# Designing a minibinder against a DUF2959 family protein

Target, a DUF2959 family protein: MELGDLKTLFKEWESELGQYTNQDLQQGSEDQMNQTKVLYLKLIGAMEGVAEKMNPVLDEFRDQTLFLKHNLNSPAIAALNKITLGIRGEVDALIQQMSQSVEEANSFIAKMHAGQ

Starting binder: DAALYGLRIFFAYLADFDRTLEEFERELAERERRSPPSRDEIRRARAEIRATRRRVAAIRAEVRRRLA

A model of the two together, with the target as the first chain:
């Protein structure tokens, strides 16, 4: 199931809520739909948040690349120090956040397939 | 609509990230050839960058499947 398909699923779910005659069952289904929507929006927001945090990391790699290109005779020590001392932690955190967001999306989609 | 737009932006940022890492690794490769005293340190940094690119590629593939 694709994430775009989930948007269609929510539209259908919302329409079907009006078909319940048992109000307790309707409320339970609506609560589940709203909880599922909240999780979906959190996944999208997390992905957008990671993308925004990438910009300063990309700028730093680009700056180091230019520095190497413009200083043909210098060793790569400054670039290595930026990786080991300045950027590596941020890169690892970004990768972890990206992986976590994808895992959450996969878990969410699996729950929808199981009919939860 | 806004959700699909956000995912397309995320995919574009991942592609930009991979491209930026590739350019940086390419410059390190050039320096590895010219700076023998730093060669081992550069080689280790290049290996880390290549590993990071593989992790980004796996995430990009997963996002692409979700966008298709």
């Amino acid at each position: 199931m694709e994430l775009g398909d989930l948007k269609t699923l929510f539209k259908e779910w919302e329409s079907e809520l009006g078909q319940y005659t048992n109000q307790d069952l309707q409320q339970g289904s609506e609560d589940q739909m709203n909880q599922t929507k909240v999780l979906y929006l959190k996944l999208i927001g997390a992905m957008e948040g990671v993308a925004e945090k990438m910009n300063p990391v990309l700028d730093e790699f680009r700056d180091q690349t230019l520095f190497l290109k413009h200083n043909l005779n210098s060793p790569a020590i400054a670039a290595l120090n930026k990786i080991t001392l300045g950027i590596r932690g941020e890169v690892d955190a970004l990768i972890q956040q990206m992986s976590q967001s994808v895992e959450e999306a996969n878990s969410f989609i699996a729950k929808m397939h199981a009919g939860q | 609509d806004a959700a699909l737009y956000g995912l397309r932006i995320f995919f574009a940022y991942l592609a930009d990230f991979d491209r930026t890492l590739e350019e940086f690794e390419r410059e390190l490769a050039e320096r590895e050839r010219r700076s023998p005293p730093s060669r081992d340190e550069i080689r280790r940094a290049r290996a880390e960058i290549r590993a990071t690119r593989r992790r980004v590629a796996a995430i990009r593939a997963e996002v692409r499947r979700r966008l298709a």

All structures and binding effects here are computed predictions, not measurements.

## Step 1

What do L7E and R55Q do to the starting binder?

Result: The predicted effect is strongly negative. Binder Leu7 originally touches target Leu3 and Met47, and binder Arg55 meets target Ile95. The variant cannot be placed reliably; burying glutamate among hydrophobic residues is a plausible cause.

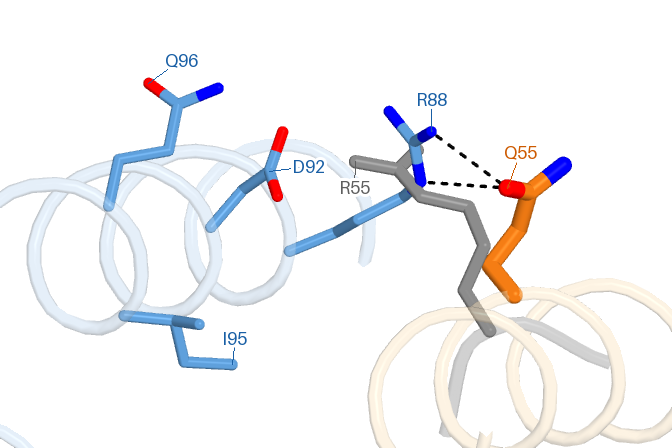
R55Q, old side chain gray and new orange, beside target Arg88, Asp92 and Ile95 in blue. The close-ups each come from a single predicted structure, whose polar contacts are dashed; the text counts only contacts that most of the models share.

## Step 2

How do G6Y, Y13N and E62N compare with the incumbent, the best design so far?

Result: They are predicted to diminish binding. Binder Gly6 has no steady partner, but Tyr13 covers target Ala51 and Met54 and hydrogen-bonds to Asn55, while binder Glu62 hydrogen-bonds to target Asn106. The shorter asparagines may not reach, though their placement is uncertain.

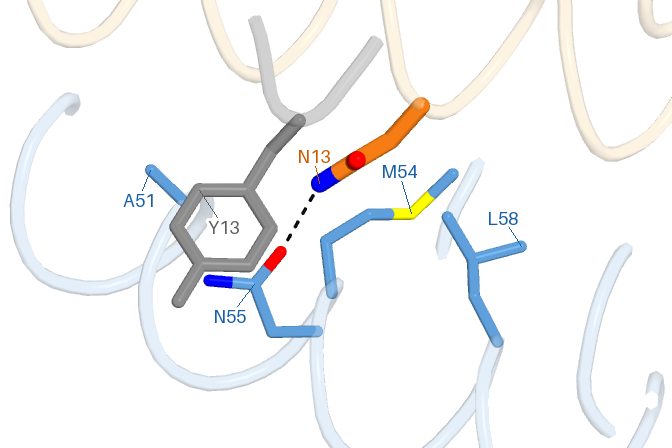
Y13N with target Ala51, Met54 and Asn55.

## Step 3

What follows from L28F, E48D and I59L?

Result: The variant is predicted to bind more weakly. Binder Leu28 and Ile59 meet target Leu68 and Met98 respectively, and binder Glu48 pairs with target Arg88. The new contacts are unresolved, but preserving chemical class apparently cannot compensate for altered shape or reach.

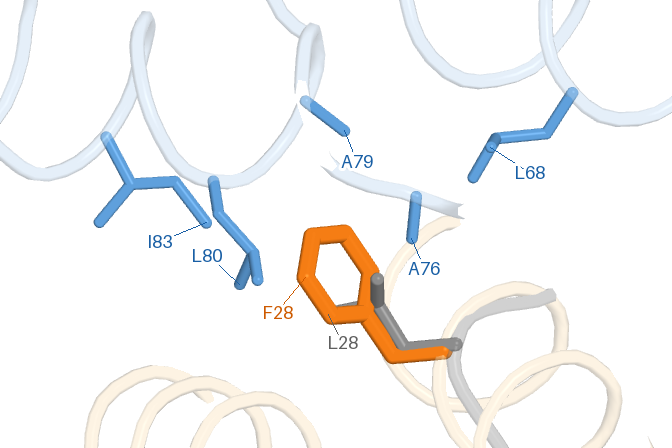
L28F overlaid on the incumbent's pose, near target Leu68 and Leu80.

## Step 4

How do L21M and E62K fare?

Result: The predicted effect is negative. Binder Leu21 rests against target Phe61, and binder Glu62 against target Val102 and Asn106. A more flexible methionine or the reversed charge could unsettle these contacts; no dependable pose distinguishes the possibilities.

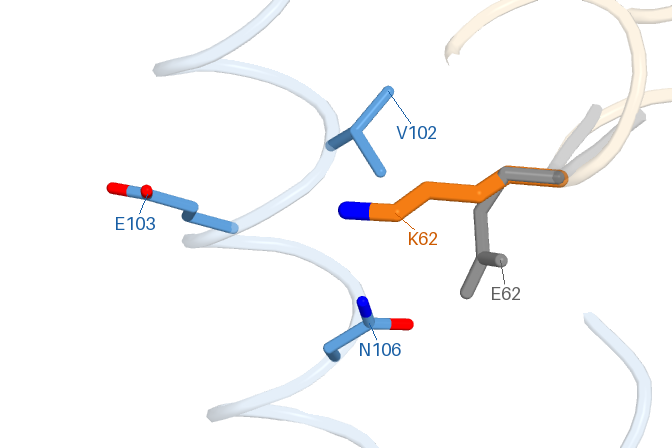
E62K overlaid on the incumbent's pose, near target Val102, Glu103 and Asn106.

## Step 5

What happens with R31Y and R55H?

Result: The pair is predicted to diminish binding. Binder Arg31 hydrogen-bonds to the target backbone at Leu68, Asn71 and Ser74, a network tyrosine probably cannot reproduce. Histidine may also miss target Ile95, but the variant's position is unclear.

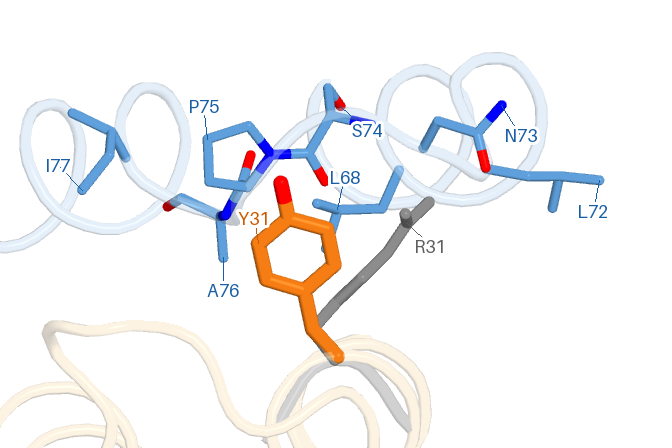
R31Y overlaid on the incumbent's pose, near target Leu68, Leu72 and Ser74.

## Step 6

What is the effect of F17I, R55H and A68K?

Result: This variant is predicted to bind much more weakly. Binder Phe17 nestles among target Met54, Leu58 and Met98, a space isoleucine may underfill. Binder Ala68 has no steady partner, but Arg55 changes again, and no reliable pose emerges to apportion blame.

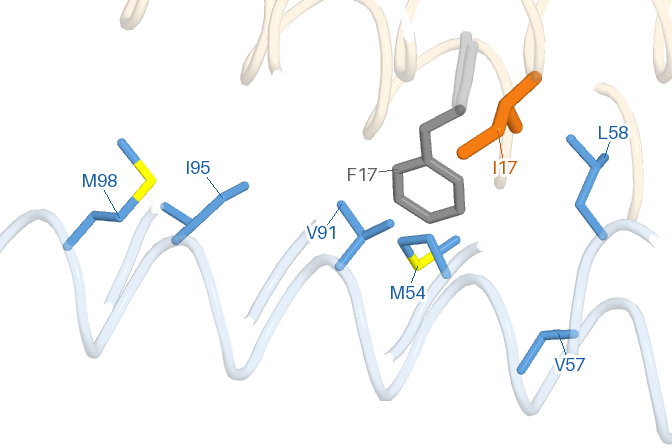
F17I with target Met54, Leu58 and Met98.

## Step 7

How do Y5H, R31E and A45L affect binding?

Result: They are predicted to boost it greatly, and all enter the incumbent. The binder shifts. Its His5 reaches target Met1 and Leu6, where tyrosine had no steady contact. Binder Glu31 leans on target Lys69, giving up arginine's backbone hydrogen bonds. Binder Leu45 exchanges alanine's contact with target Leu80 for Phe61, Gln64 and Leu68.

Elsewhere, binder Leu21 gains target Leu58, while binder Asp16 loses its salt bridge to target Arg62. Added hydrophobic burial may outweigh the polar losses, though no mutation is tested alone.

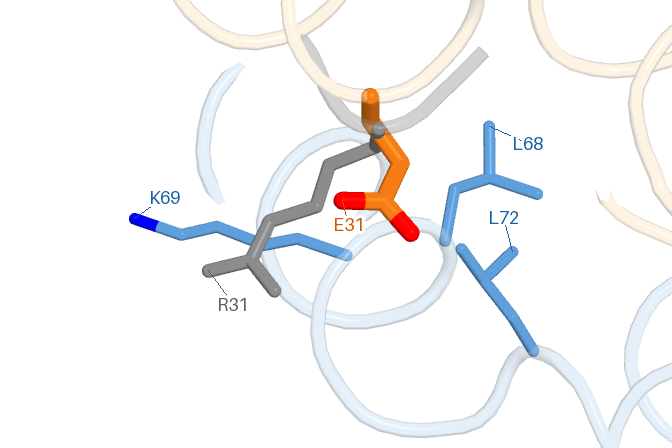
R31E with target Leu68, Lys69 and Leu72, the old binder overlaid on the new pose.

## Step 8

What do I9T, E27H and L28E do to this incumbent?

Result: The predicted effect is strongly negative. Binder Ile9 and Glu27 only graze the target, while Leu28 meets target Thr65. The new arrangement is uncertain; making two hydrophobic positions polar may be costly.

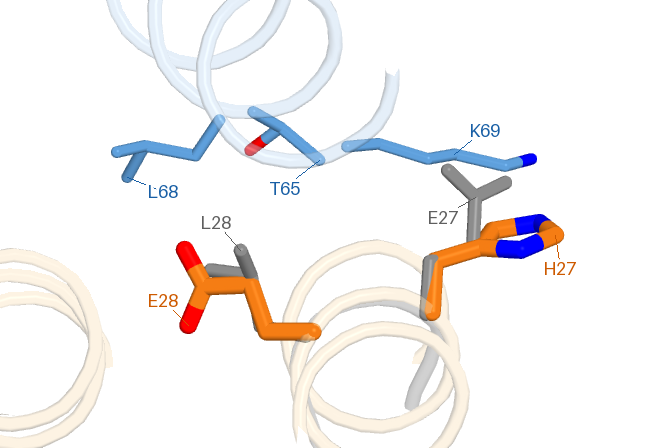
E27H and L28E overlaid on the incumbent's pose, near target Thr65, Leu68 and Lys69.

## Step 9

What comes of G6R and E62F?

Result: They are predicted to diminish binding sharply. Binder Gly6 skims target Ile44 and Met47, probably poor surroundings for a long, charged arginine. Phenylalanine cannot keep glutamate's hydrogen bond to target Asn106. Neither replacement can be located confidently.

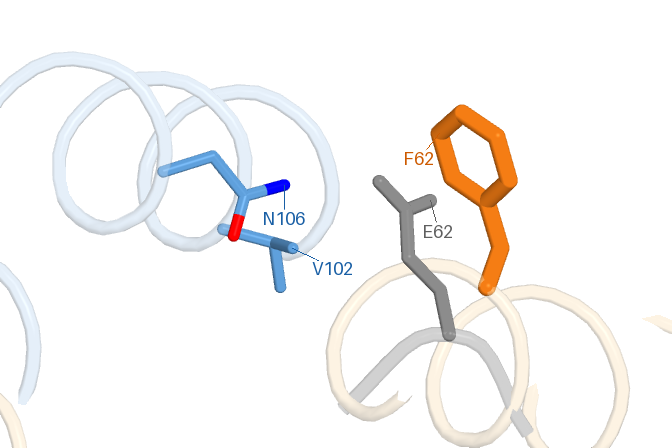
E62F overlaid on the incumbent's pose, near target Val102 and Asn106.

## Step 10

How do A2P and G6A fare?

Result: The predicted effect is positive, and both are kept. Previously both positions only brushed the target. Binder Pro2 now contacts target Leu6, Tyr40 and Phe108, binder Ala6 meets target Leu43 and Met47, and binder His5 gains a hydrogen bond to target Tyr40. Small nonpolar additions may fill gaps here, and proline is generally tolerated at a helix's start.

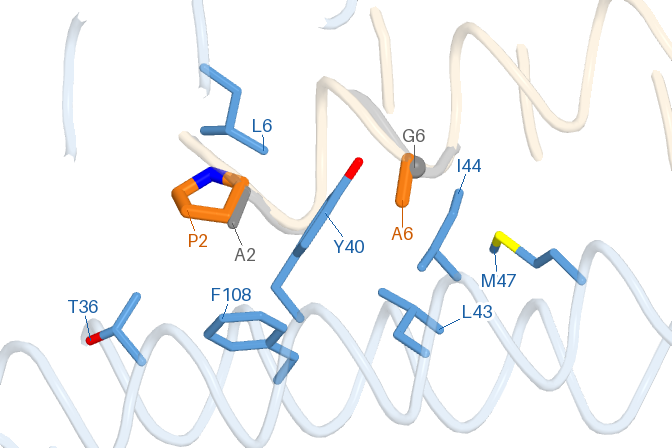
A2P and G6A with target Leu6, Tyr40, Leu43, Met47 and Phe108.

## Step 11

What follows from A6H, L21F and P36V?

Result: The variant is predicted to bind more weakly. Binder His6 adds target Tyr40 and Ile44 to alanine's partners, but binder Pro2 loses target Tyr40, and binder His5 loses target Leu3 and Leu6. The larger residue may displace its neighbors. Binder Phe21 keeps leucine's partners, while Val36 loses proline's faint contact with target Leu72.

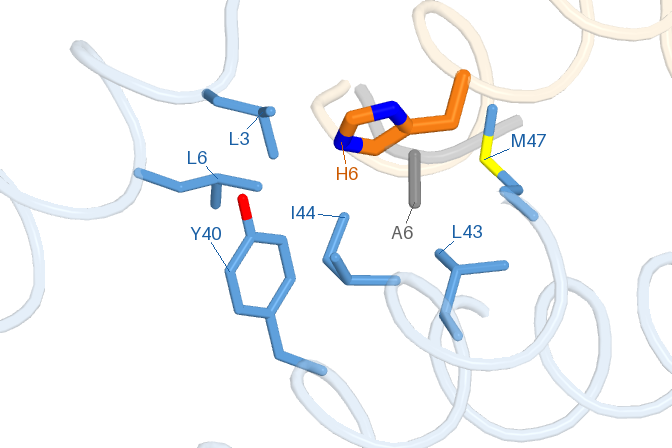
A6H with target Tyr40, Leu43, Ile44 and Met47.

## Step 12

What happens with I9Y, E27K and L45I?

Result: A large negative effect is predicted. Binder Glu27 now forms a salt bridge with target Lys69, which lysine would likely repel. Changes in shape could also disturb binder Ile9 against target Ile44, and binder Leu45 against target Phe61. No trustworthy pose settles this.

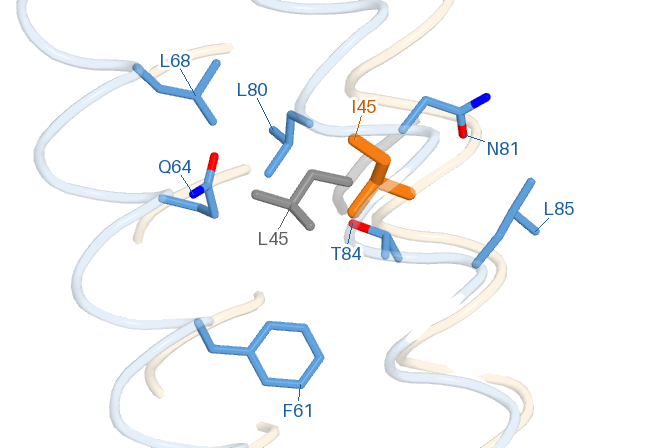
L45I with target Phe61, Gln64 and Leu68.

## Step 13

How do F24V, E41F and E48L compare with the incumbent?

Result: Predicted binding is about unchanged, so the incumbent stays. Binder Phe41 adds target Leu68, Asn81 and Thr84 to Ile77 and Leu80. Binder Leu48 gains target Phe61 but forfeits the Arg88 salt bridge, and binder Val24 keeps target Phe61 but loses Leu58 and Arg62. The salt bridge to target Lys69 also disappears. Gains and losses may cancel.

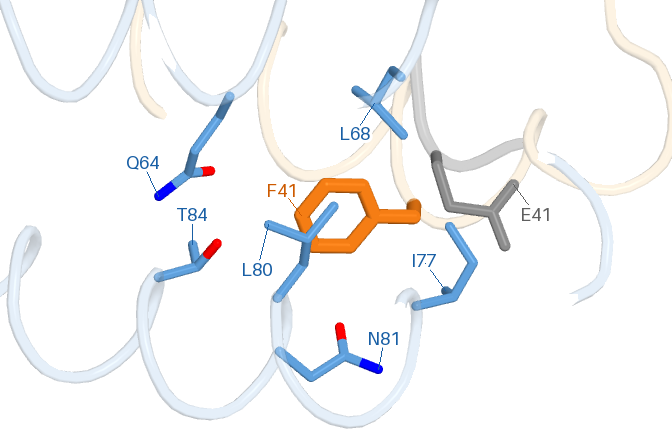
E41F with target Leu68, Ile77, Leu80, Asn81 and Thr84.

## Step 14

What do A3K, E48K and V56A do?

Result: They are predicted to diminish binding greatly. Binder Ala3 sits against hydrophobic target Phe108 and Ile109, and binder Glu48 faces positive target Arg88; neither site seems suited to lysine. Trimming binder Val56 may uncover target Met98, although the new geometry is unresolved.

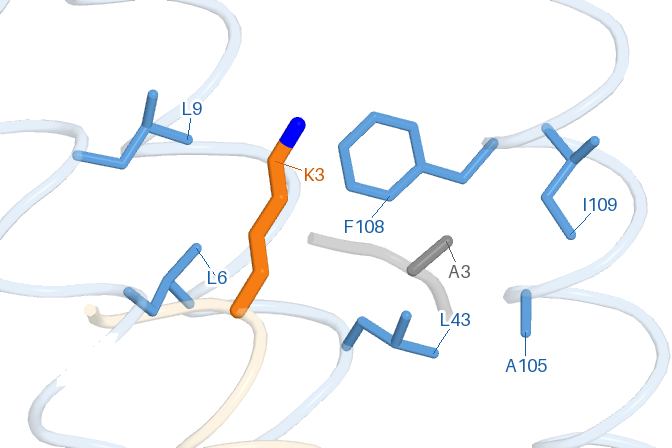
A3K overlaid on the incumbent's pose, near target Phe108 and Ile109.

## Step 15

What is the effect of L14Y and I59A?

Result: The variant is predicted to bind far more weakly. Binder Leu14 and Ile59 both contact target Met98. Tyrosine might crowd it and alanine leave a cavity, but the variant has no reliable placement.

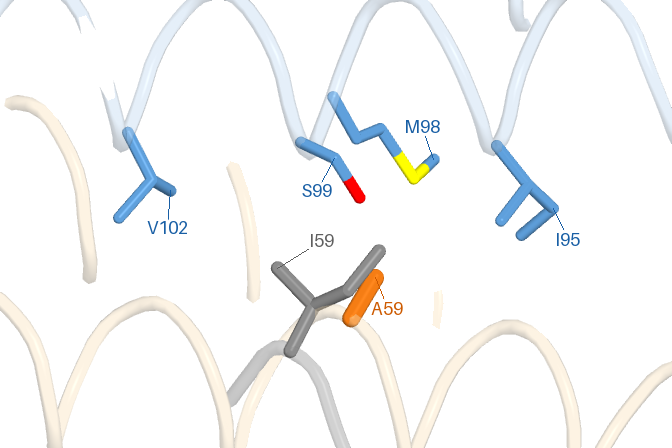
I59A overlaid on the incumbent's pose, near target Ile95, Met98 and Val102.

## Step 16

How do Y13P, F24Y and E41V fare?

Result: The predicted effect is strongly negative. Binder Tyr13 covers target Glu48, Ala51 and Met54, and a mid-helix proline probably distorts this region. Binder Phe24, against target Leu58 and Phe61, and binder Glu41, against target Ile77 and Leu80, also change, with uncertain new contacts.

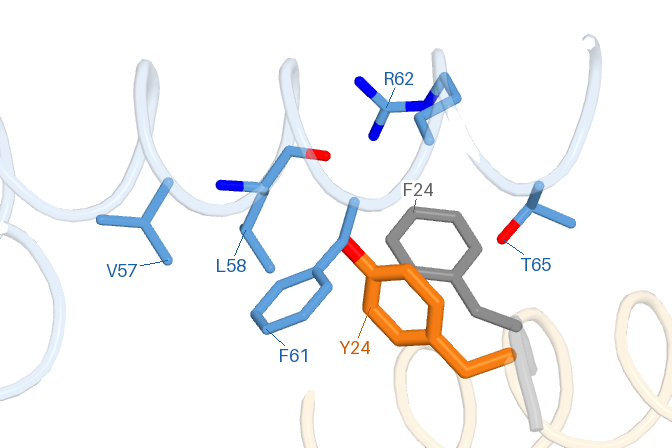
F24Y overlaid on the incumbent's pose, near target Leu58, Phe61 and Arg62.

## What this target wants

The best design carries A2P, Y5H, G6A, R31E and A45L, and is predicted to bind much more tightly than the start.

Its sequence: DPALHALRIFFAYLADFDRTLEEFERELAEEERRSPPSRDEIRRLRAEIRATRRRVAAIRAEVRRRLA

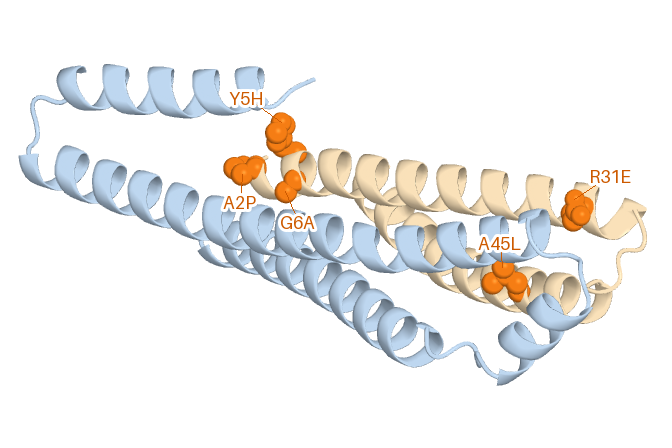
The final complex, with the target pale blue, the binder pale orange and mutated side chains as orange spheres.

The predictions favor a long hydrophobic face. Binder Phe10, Leu14, Phe17, Val56 and Ile59 surround target Met98; binder Tyr13 covers target Met54; and binder Leu21, Phe24, Leu45 and Ile49 enclose target Phe61. Near the binder's N-terminus, compact Pro2, Ala3 and Ala6 are favored, with His5 hydrogen-bonding to target Tyr40. Binder Glu27, Glu48 and Arg55 complement the charges of target Lys69, Arg88 and Asp92 respectively.

Because mutations come in groups, individual preferences remain inferences. The predictions argue against reversing those charges, placing charge against hydrophobic patches, adding bulk beyond alanine at binder position 6, shrinking the side chains around target Met98, and putting proline mid-helix.